The target is a type II toxin-antitoxin system RelE/ParE family toxin from Oscillospiraceae.

Target sequence: MVYSVVVTDAAACDLDSILNYLVEQLHTPKAAVDLMTEYNEILDNLERYPYMFEESRISVRRKATYHKFLLGKYVGLYQVDETEKCVTIARIFHGSQNYQKYL

Starting nanobody (VHH), numbered sequentially along the chain: QWQLVESGGGLVQAGGSLRLSCTASGFDFDQYYYAWYRQTAGNEREWVAFIFVFDFPAYAKSVKGRFTISRDNAKNTVYLQMNSLKPEDTAVYYCATFDRIKKKGGKSLYWGQGTPVTVSS

Folding the sequences together gives this model.
């Protein structure tokens, strides 16, 4: 079974900001391309293996199931709607951020 | 359904110029990031240039200053202007797109069919 994967506007904006930071502030355009490649591979995997990544501790506090994946120094959060067979990428944060307050 | 179609490759002498085009058919051309890659026989595809949604270009060190990536949103087309070509630029050039927002049933990158470029000494 293949799940649909949907990226929220918030997560897309998070990704844009990360890529812009890597290119414009850190002057590491190869790192930005590599991150995009890894991100797309994660999205491909989630279509077939929506539960391959660990559940986030935020699930307990929000009374909702979130999973997380690592993307370099960043953390992506997603939910799985088993009824609709849909994975929703909610946000992407720097691993040191308190991303719970933005959900 | 979207597709990527490259054109503009060919044979050129060293020091010459070529302009590659990549036309995308899809719903939201400006919702994706676009890149050019190239591949020589027996090697992995090598990143050449990348353009953000914000039109900020980025280049591999080997081509910076010689190649220019640009996009025309009205024509759903990404260009690679290649100047001061060298024999080591000989490769098959691929247009690629990165998912920014949503992906359905695809691989980590979507690729065009490629357009060959040969730079003779």
């Amino acid at each position: 079974m293949v799940y649909s994967v949907v990226v929220t506007d918030a997560a897309a904006c998070d990704l844009d900001s990360i890529l812009n930071y890597l290119v414009e502030q850190l002057h590491t355009p190869k790192a930005a391309v590599d991150l995009m490649t890894e991100y797309n591979e994660i999205l491909d995997n989630l279509e077939r293996y929506p539960y391959m990544f660990e559940e986030s501790r935020i699930s307990v506090r929000r009374k909702a199931t979130y999973h997380k994946f690592l993307l370099g120094k960043y953390v992506g959060l997603y939910q799985v709607d088993e009824t609709e067979k849909c994975v929703t990428i909610a946000r992407i944060f720097h691993g040191s951020q308190n991303y719970q307050k933005y959900l | 359904q979207w597709q990527l179609v490259e054109s503009g490759g060919g044979l050129v002498q060293a020091g010459g110029s070529l302009r590659l085009s990549c036309t995308a058919s899809g719903f939201d051309f400006d919702q994706y990031y676009y890149a050019w890659y190239r591949q020589t026989a027996g090697n992995e595809r090598e990143w050449v240039a990348f353009i953000f949604v914000f039109d900020f270009p980025a280049y591999a060190k080997s081509v910076k200053g010689r190649f220019t990536i640009s996009r025309d949103n009205a024509k759903n087309t990404v260009y690679l202007q290649m100047n001061s070509l060298k024999p080591e630029d000989t490769a098959v050039y691929y247009c690629a797109t990165f998912d920014r927002i949503k992906k359905k049933g695809g691989k980590s990158l979507y690729w065009g069919q490629g357009t060959p470029v040969t730079v003779s000494s």

All structures and outcomes described here were predicted by computation, and none was measured in an experiment.

## Variant 1: S108D

In the starting design, the first reference, CDR3 residue S108 lay against target N40 and made a backbone hydrogen bond to target D44. Changing it to aspartate was predicted to diminish binding. The variant could not be placed reliably, but a carboxylate so close to D44 would probably be repelled.

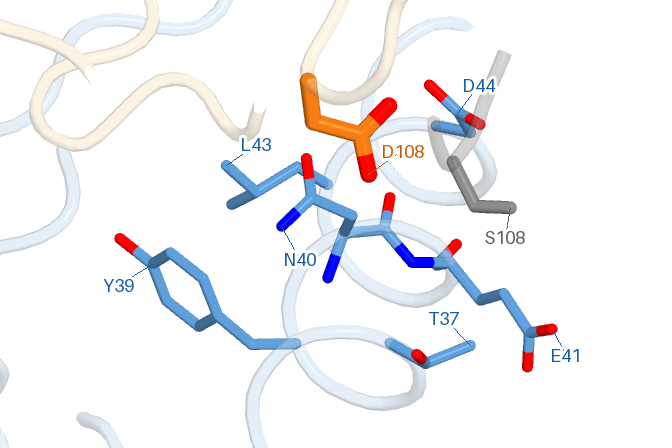
S108D laid onto the earlier pose, with the old side chain in gray, the new one in orange and target residues, including N40 and D44, in blue. Throughout, dashed lines are the polar contacts of just the one model drawn; a bond that most other predictions lack is treated as absent in the text.

## Variant 2: Y33W

Y33W enlarged a CDR1 tyrosine that hydrogen-bonded to target D16 and rested on target L19 and M36. The result was a predicted loss, with no dependable model of the complex. Tryptophan is aromatic too, but it lacks the hydroxyl and may be too broad for this site.

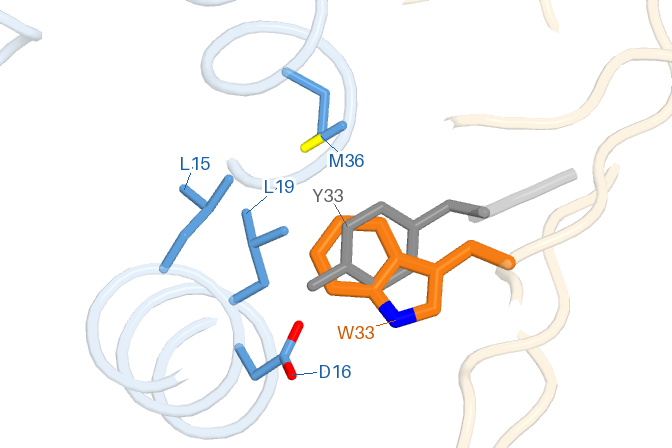
Y33W with target L15, D16, L19 and M36.

## Variant 3: G106R

G106R put a long, positive side chain on a CDR3 glycine that only grazed target D44 and E47. It was predicted to be neutral and was not kept. The arginine merely brushed E47, and binder F52 lost contact with target N20. Nearby acids apparently offered little without a real salt bridge.

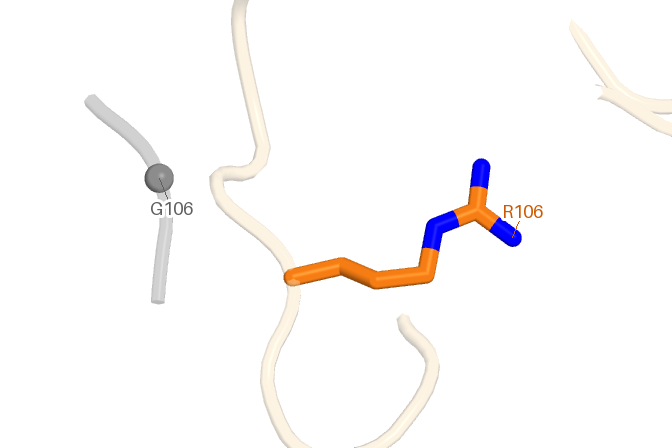
G106R, with the old binder laid onto the new pose and no target residue close enough to draw.

## Variant 4: R100F

R100 in CDR3 packed against target A12 and D16 and formed a salt bridge with the latter. With phenylalanine there, the nanobody was expected to be a weaker binder. No clear binding mode emerged; a ring might still cover A12, but it cannot supply a countercharge for D16.

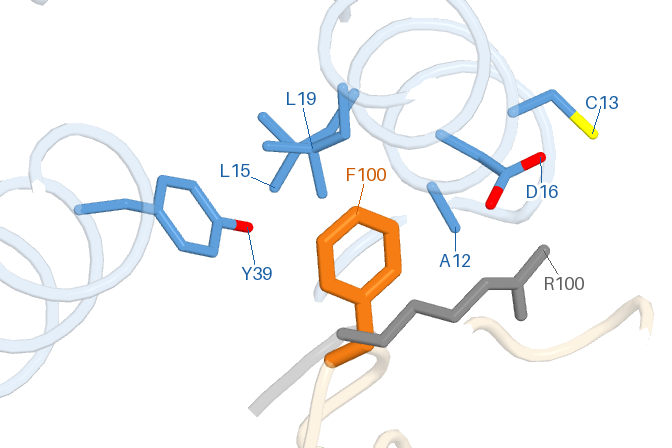
R100F near target A12, L15 and D16.

## Variant 5: A58E

A58E introduced an acid where a CDR2 alanine sat against target V23 and P29. The mutation was predicted to be deleterious. Its contacts remained uncertain, though glutamate's length and charge both seem ill suited to a close, nonpolar fit.

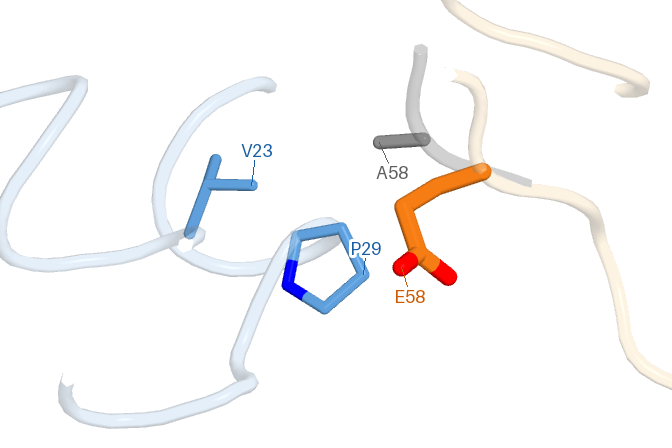
A58E beside target V23 and P29.

## Variant 6: K104R

K104R exchanged one positive residue for another at a CDR3 position in marginal contact with target E47. This gave a predicted gain, and the variant became the reference. Arginine also did no more than skim E47, while binder F56 gained contact with target V23 and binder F52 lost target N20. These contacts do not clearly explain the improvement.

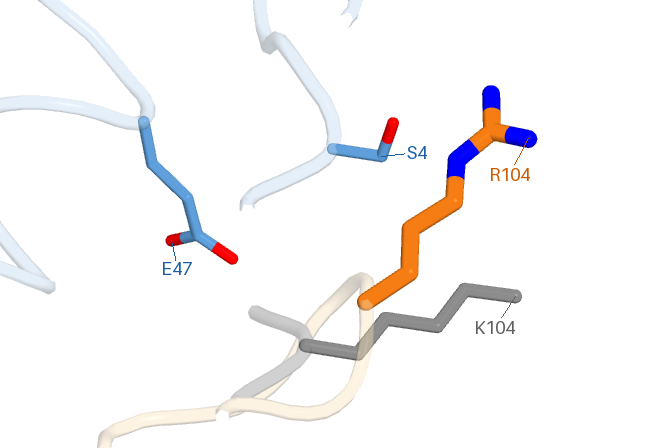
K104R with target S4 and E47.

## Variant 7: S108I

In the new reference, binder S108 touched target N40 and hydrogen-bonded to target D44 through both backbone and side chain. Substituting isoleucine was predicted to diminish binding sharply, and no trustworthy pose was found. A branched hydrocarbon gives up the hydroxyl and probably crowds this polar stretch of helix.

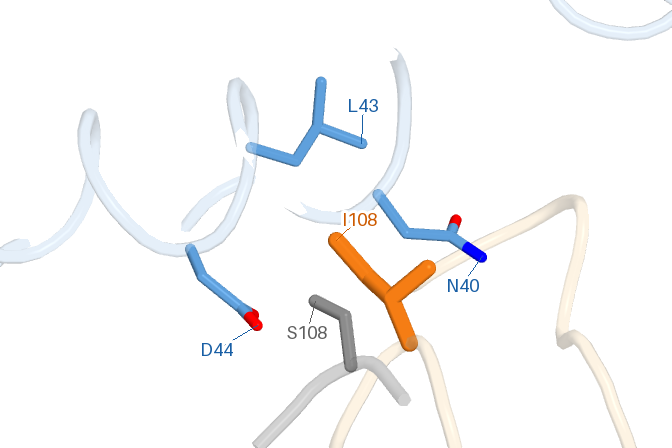
S108I alongside target N40, L43 and D44.

## Variant 8: F52Y+F98N

F52Y+F98N altered two binder rings: F52 in CDR2, which met target L19 and V23, and F98 in CDR3, which covered target M36 and N40. The pair brought a large predicted loss and left the binding geometry unresolved. Both mutations add polarity to largely nonpolar contacts, a plausible cost, but their shares cannot be separated.

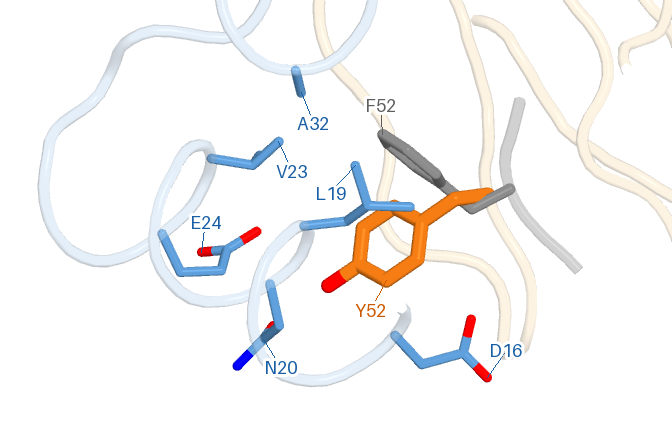
F52Y among target D16, L19, N20 and V23.

## Variant 9: F50Y+F98L

F50Y+F98L added a hydroxyl to F50 in CDR2, which lay on target V33 and M36, and shrank binder F98, the partner of target M36 and N40. This variant was expected to be a much weaker binder. It yielded no reliable complex. Either mutation, or both, may have spoiled the packing around M36.

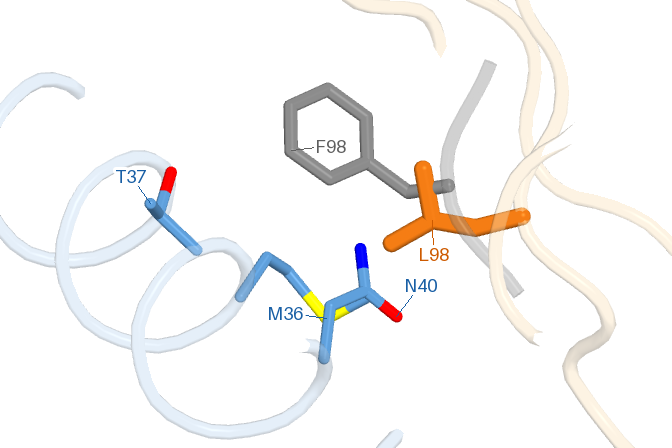
F98L with target M36, T37 and N40.

## Variant 10: Y33D

Y33D placed a short acid where the binder's tyrosine had bonded to target D16 and leaned on target L19 and M36. It was predicted to be strongly deleterious. New contacts could not be assigned, but aspartate presumably forfeits the packing and repels D16. Together with Y33W, this suggests that the site suits tyrosine's particular combination of ring and hydroxyl.

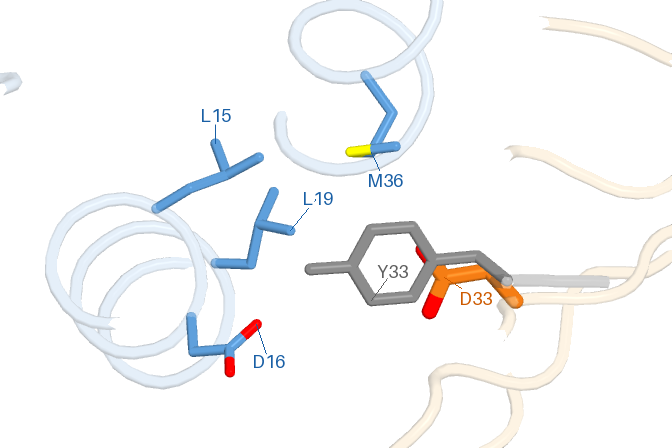
Y33D near target L15, D16, L19 and M36.

## Variant 11: R100S

R100S cut back the binder arginine that touched target A12 and paired with target D16. The predicted loss was large, and the nanobody had no well-defined placement. Serine and the earlier phenylalanine differ greatly in size but share a lack of charge, which points to the missing salt bridge.

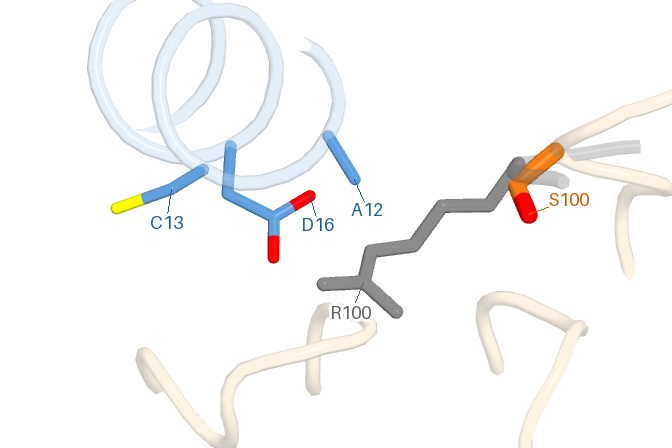
R100S with target A12, C13 and D16.

## Variant 12: S108N

S108N kept a polar, uncharged residue where the binder's serine met target N40 and hydrogen-bonded to target D44. The mutation was predicted to diminish binding greatly, with no convincing pose. Since asparagine can also form hydrogen bonds, serine's small size and exact geometry probably matter more than polarity alone.

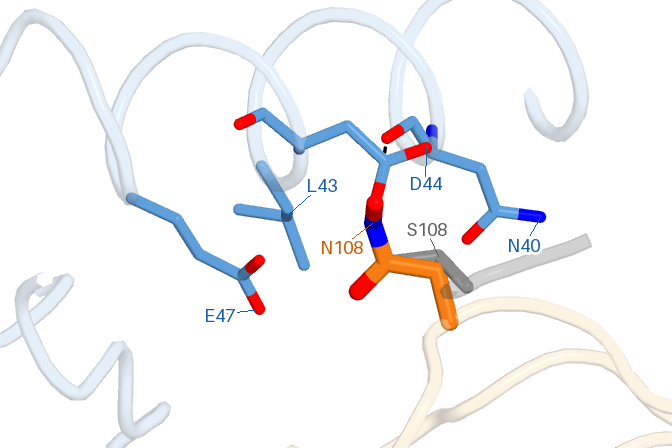
S108N beside target N40, L43, D44 and E47.

## Variant 13: F56D+K102D

F56D+K102D replaced a CDR2 ring lying across target N20, V23 and E24, and a CDR3 lysine that scarcely reached target V5. Together they were predicted to be highly deleterious, and the complex could not be modelled with confidence. Lost ring packing and added negative charge near an acidic surface could both contribute; neither mutation was tried alone.

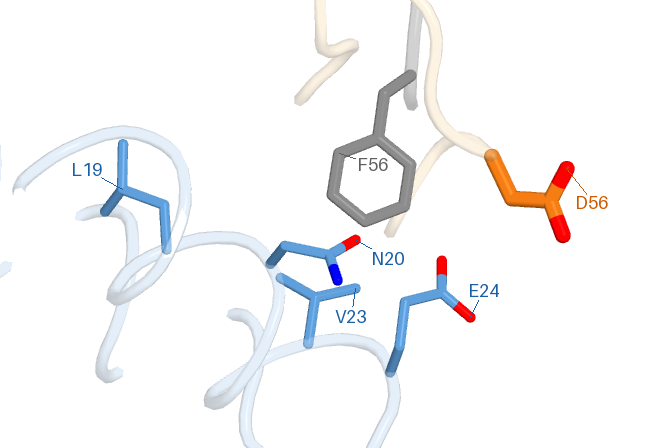
F56D with target L19, N20, V23 and E24.

## Variant 14: F50W

F50W widened the CDR2 ring resting on target V33 and M36. It was predicted to boost binding and joined K104R in the reference. Tryptophan kept the same partners, perhaps covering them more fully. Elsewhere, binder A58 gained contact with target P29, binder F98 reached target Y39, and binder K102 hydrogen-bonded to the backbone of target V5. In exchange, binder D99 and S108 lost their backbone hydrogen bonds to target N40 and D44, respectively, and S108 no longer packed against N40.

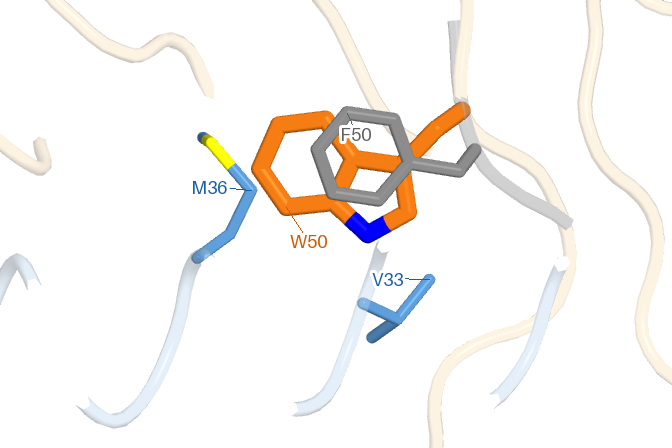
F50W against target V33 and M36.

## Variant 15: R100H+K107V

R100H+K107V changed two basic CDR3 residues, the arginine salt-bridged to target D16 and a lysine at the fringe of target D44 and E47. A large predicted loss followed, without a credible pose. Histidine is shorter and mostly uncharged, so a broken bridge would fit the other R100 variants, although K107V may also have contributed.

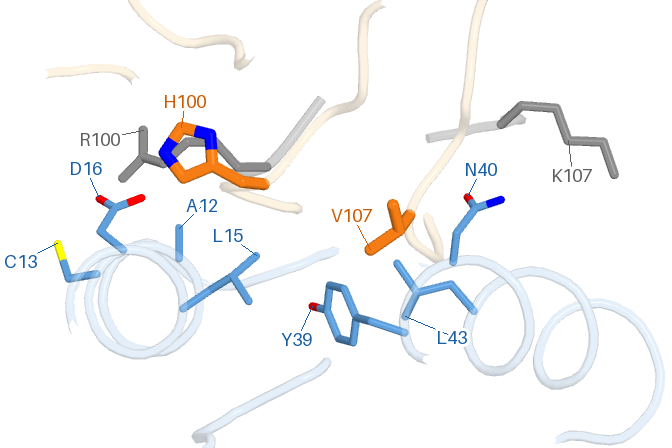
R100H+K107V laid onto the earlier pose, with target residues including A12, D16, N40 and L43.

## Variant 16: G106E

G106E added an acid at the CDR3 glycine, which lightly touched target E47. The variant was expected to be a far weaker binder. Glutamate found no stable partner, binder W47 and K102 lost their packing with target K30 and V5, respectively, and binder I101 lost its backbone hydrogen bond with target V7. Because arginine was tolerated here, charge repulsion seems a likelier cause than bulk.

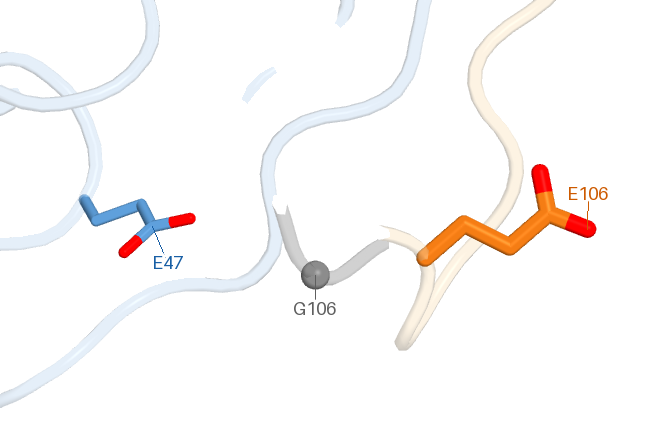
G106E and target E47.

## Variant 17: A58L

A58L put a larger nonpolar side chain on the binder alanine that abutted target P29. This was predicted to diminish binding severely, and the pose was indeterminate. With glutamate also disfavored, the simplest reading is that the position has little spare room, whatever the chemistry.

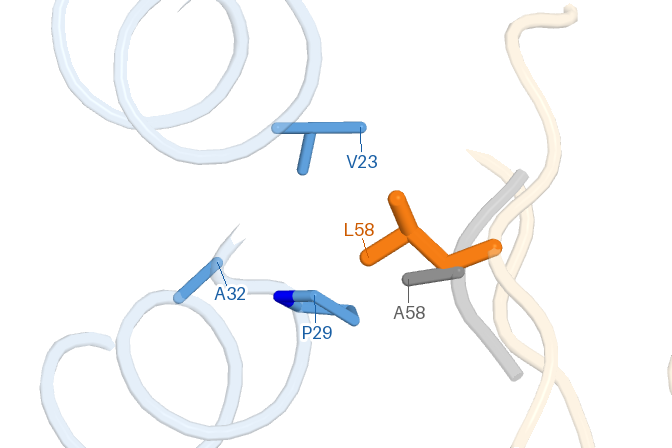
A58L near target V23, P29 and A32.

## Variant 18: P57T+I101M

P57T+I101M changed a CDR2 proline that grazed target V23 and a CDR3 isoleucine whose backbone hydrogen-bonded with that of target V7. The combination was predicted to be beneficial, and both mutations entered the reference. Threonine only brushed target V23 and E24, while methionine packed against target D9 and A12 in place of the V7 bond.

Binder F52 picked up target M36, and binder V53 met target D16. Binder K102 traded hydrogen bonds with the backbone of target V5 and V7 for a salt bridge with target E47, while binder K103 lost its bridge to target D9. Both loops may have settled into a better fit, but neither mutation can be credited alone.

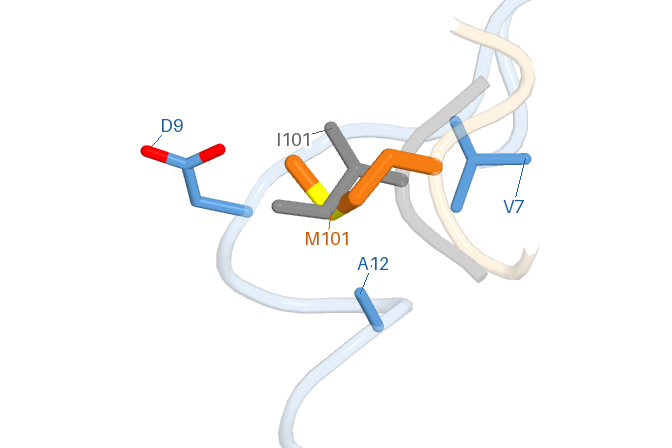
I101M with target V7, D9 and A12.

## Variant 19: F52Y+S108R

F52Y+S108R modified the binder ring lying on target L19 and M36, and the serine that by now only skimmed target N40, L43 and D44. The outcome was a large predicted loss, so the reference stood. Arginine packed against all three of the serine's neighbors and salt-bridged to D44, while tyrosine kept L19 and exchanged M36 for target V23.

Binder W50 gained target L19 and A32, and binder M101 made a backbone bond with target V7, but binder Y33 lost target L15 and binder F56 lost target L19 and V23. The contacts alone do not explain so large a loss, though every earlier variant that altered either position had also fared worse.

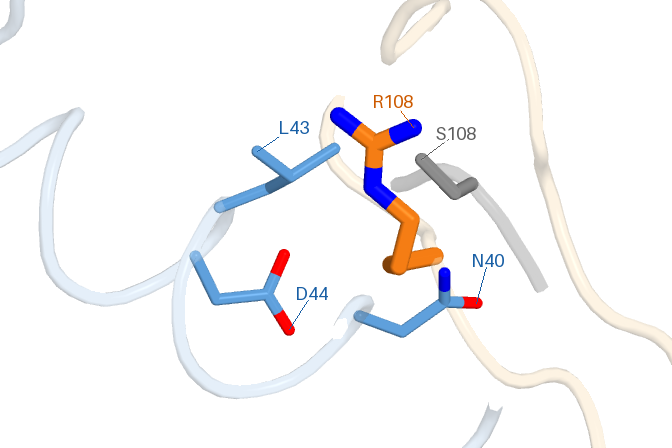
S108R alongside target N40, L43 and D44.

## The resulting design and the target's preferences

The best design carried F50W+P57T+I101M+K104R. Its interface was modelled with confidence, and it was expected to be a much stronger binder than the starting nanobody.

Final sequence: QWQLVESGGGLVQAGGSLRLSCTASGFDFDQYYYAWYRQTAGNEREWVAWIFVFDFTAYAKSVKGRFTISRDNAKNTVYLQMNSLKPEDTAVYYCATFDRMKKRGGKSLYWGQGTPVTVSS

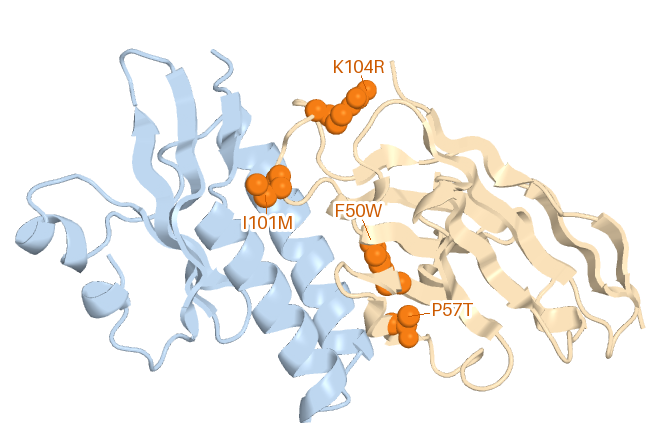
The whole final complex, with the target in pale blue, the binder in pale orange and the side chains that differ from the start as orange spheres.

The predictions favor aromatic cover for the target's nonpolar helical surface at L19, V23, P29, V33 and M36, supplied by binder W47, W50, F52, F56 and F98. Tryptophan was preferred to phenylalanine at position 50, whereas position 58 did best as a small alanine. Binder M101, favored together with T57, extended the packing to target D9 and A12.

They also favor well-placed partners for the target's acids. Target D16 took a hydrogen bond from binder Y33 and a salt bridge from binder R100, and every variant replacing either was a predicted loss. Binder K102 and K107 paired with target E47 and D44, respectively, and arginine was preferred to lysine at binder position 104 for no evident structural reason. The changes to avoid in the binder, by these predictions, are new acidic residues on the binding face, anything larger than alanine at 58 or serine at 108, and probably smaller or more polar replacements for the interface phenylalanines, though those were tried only in combinations.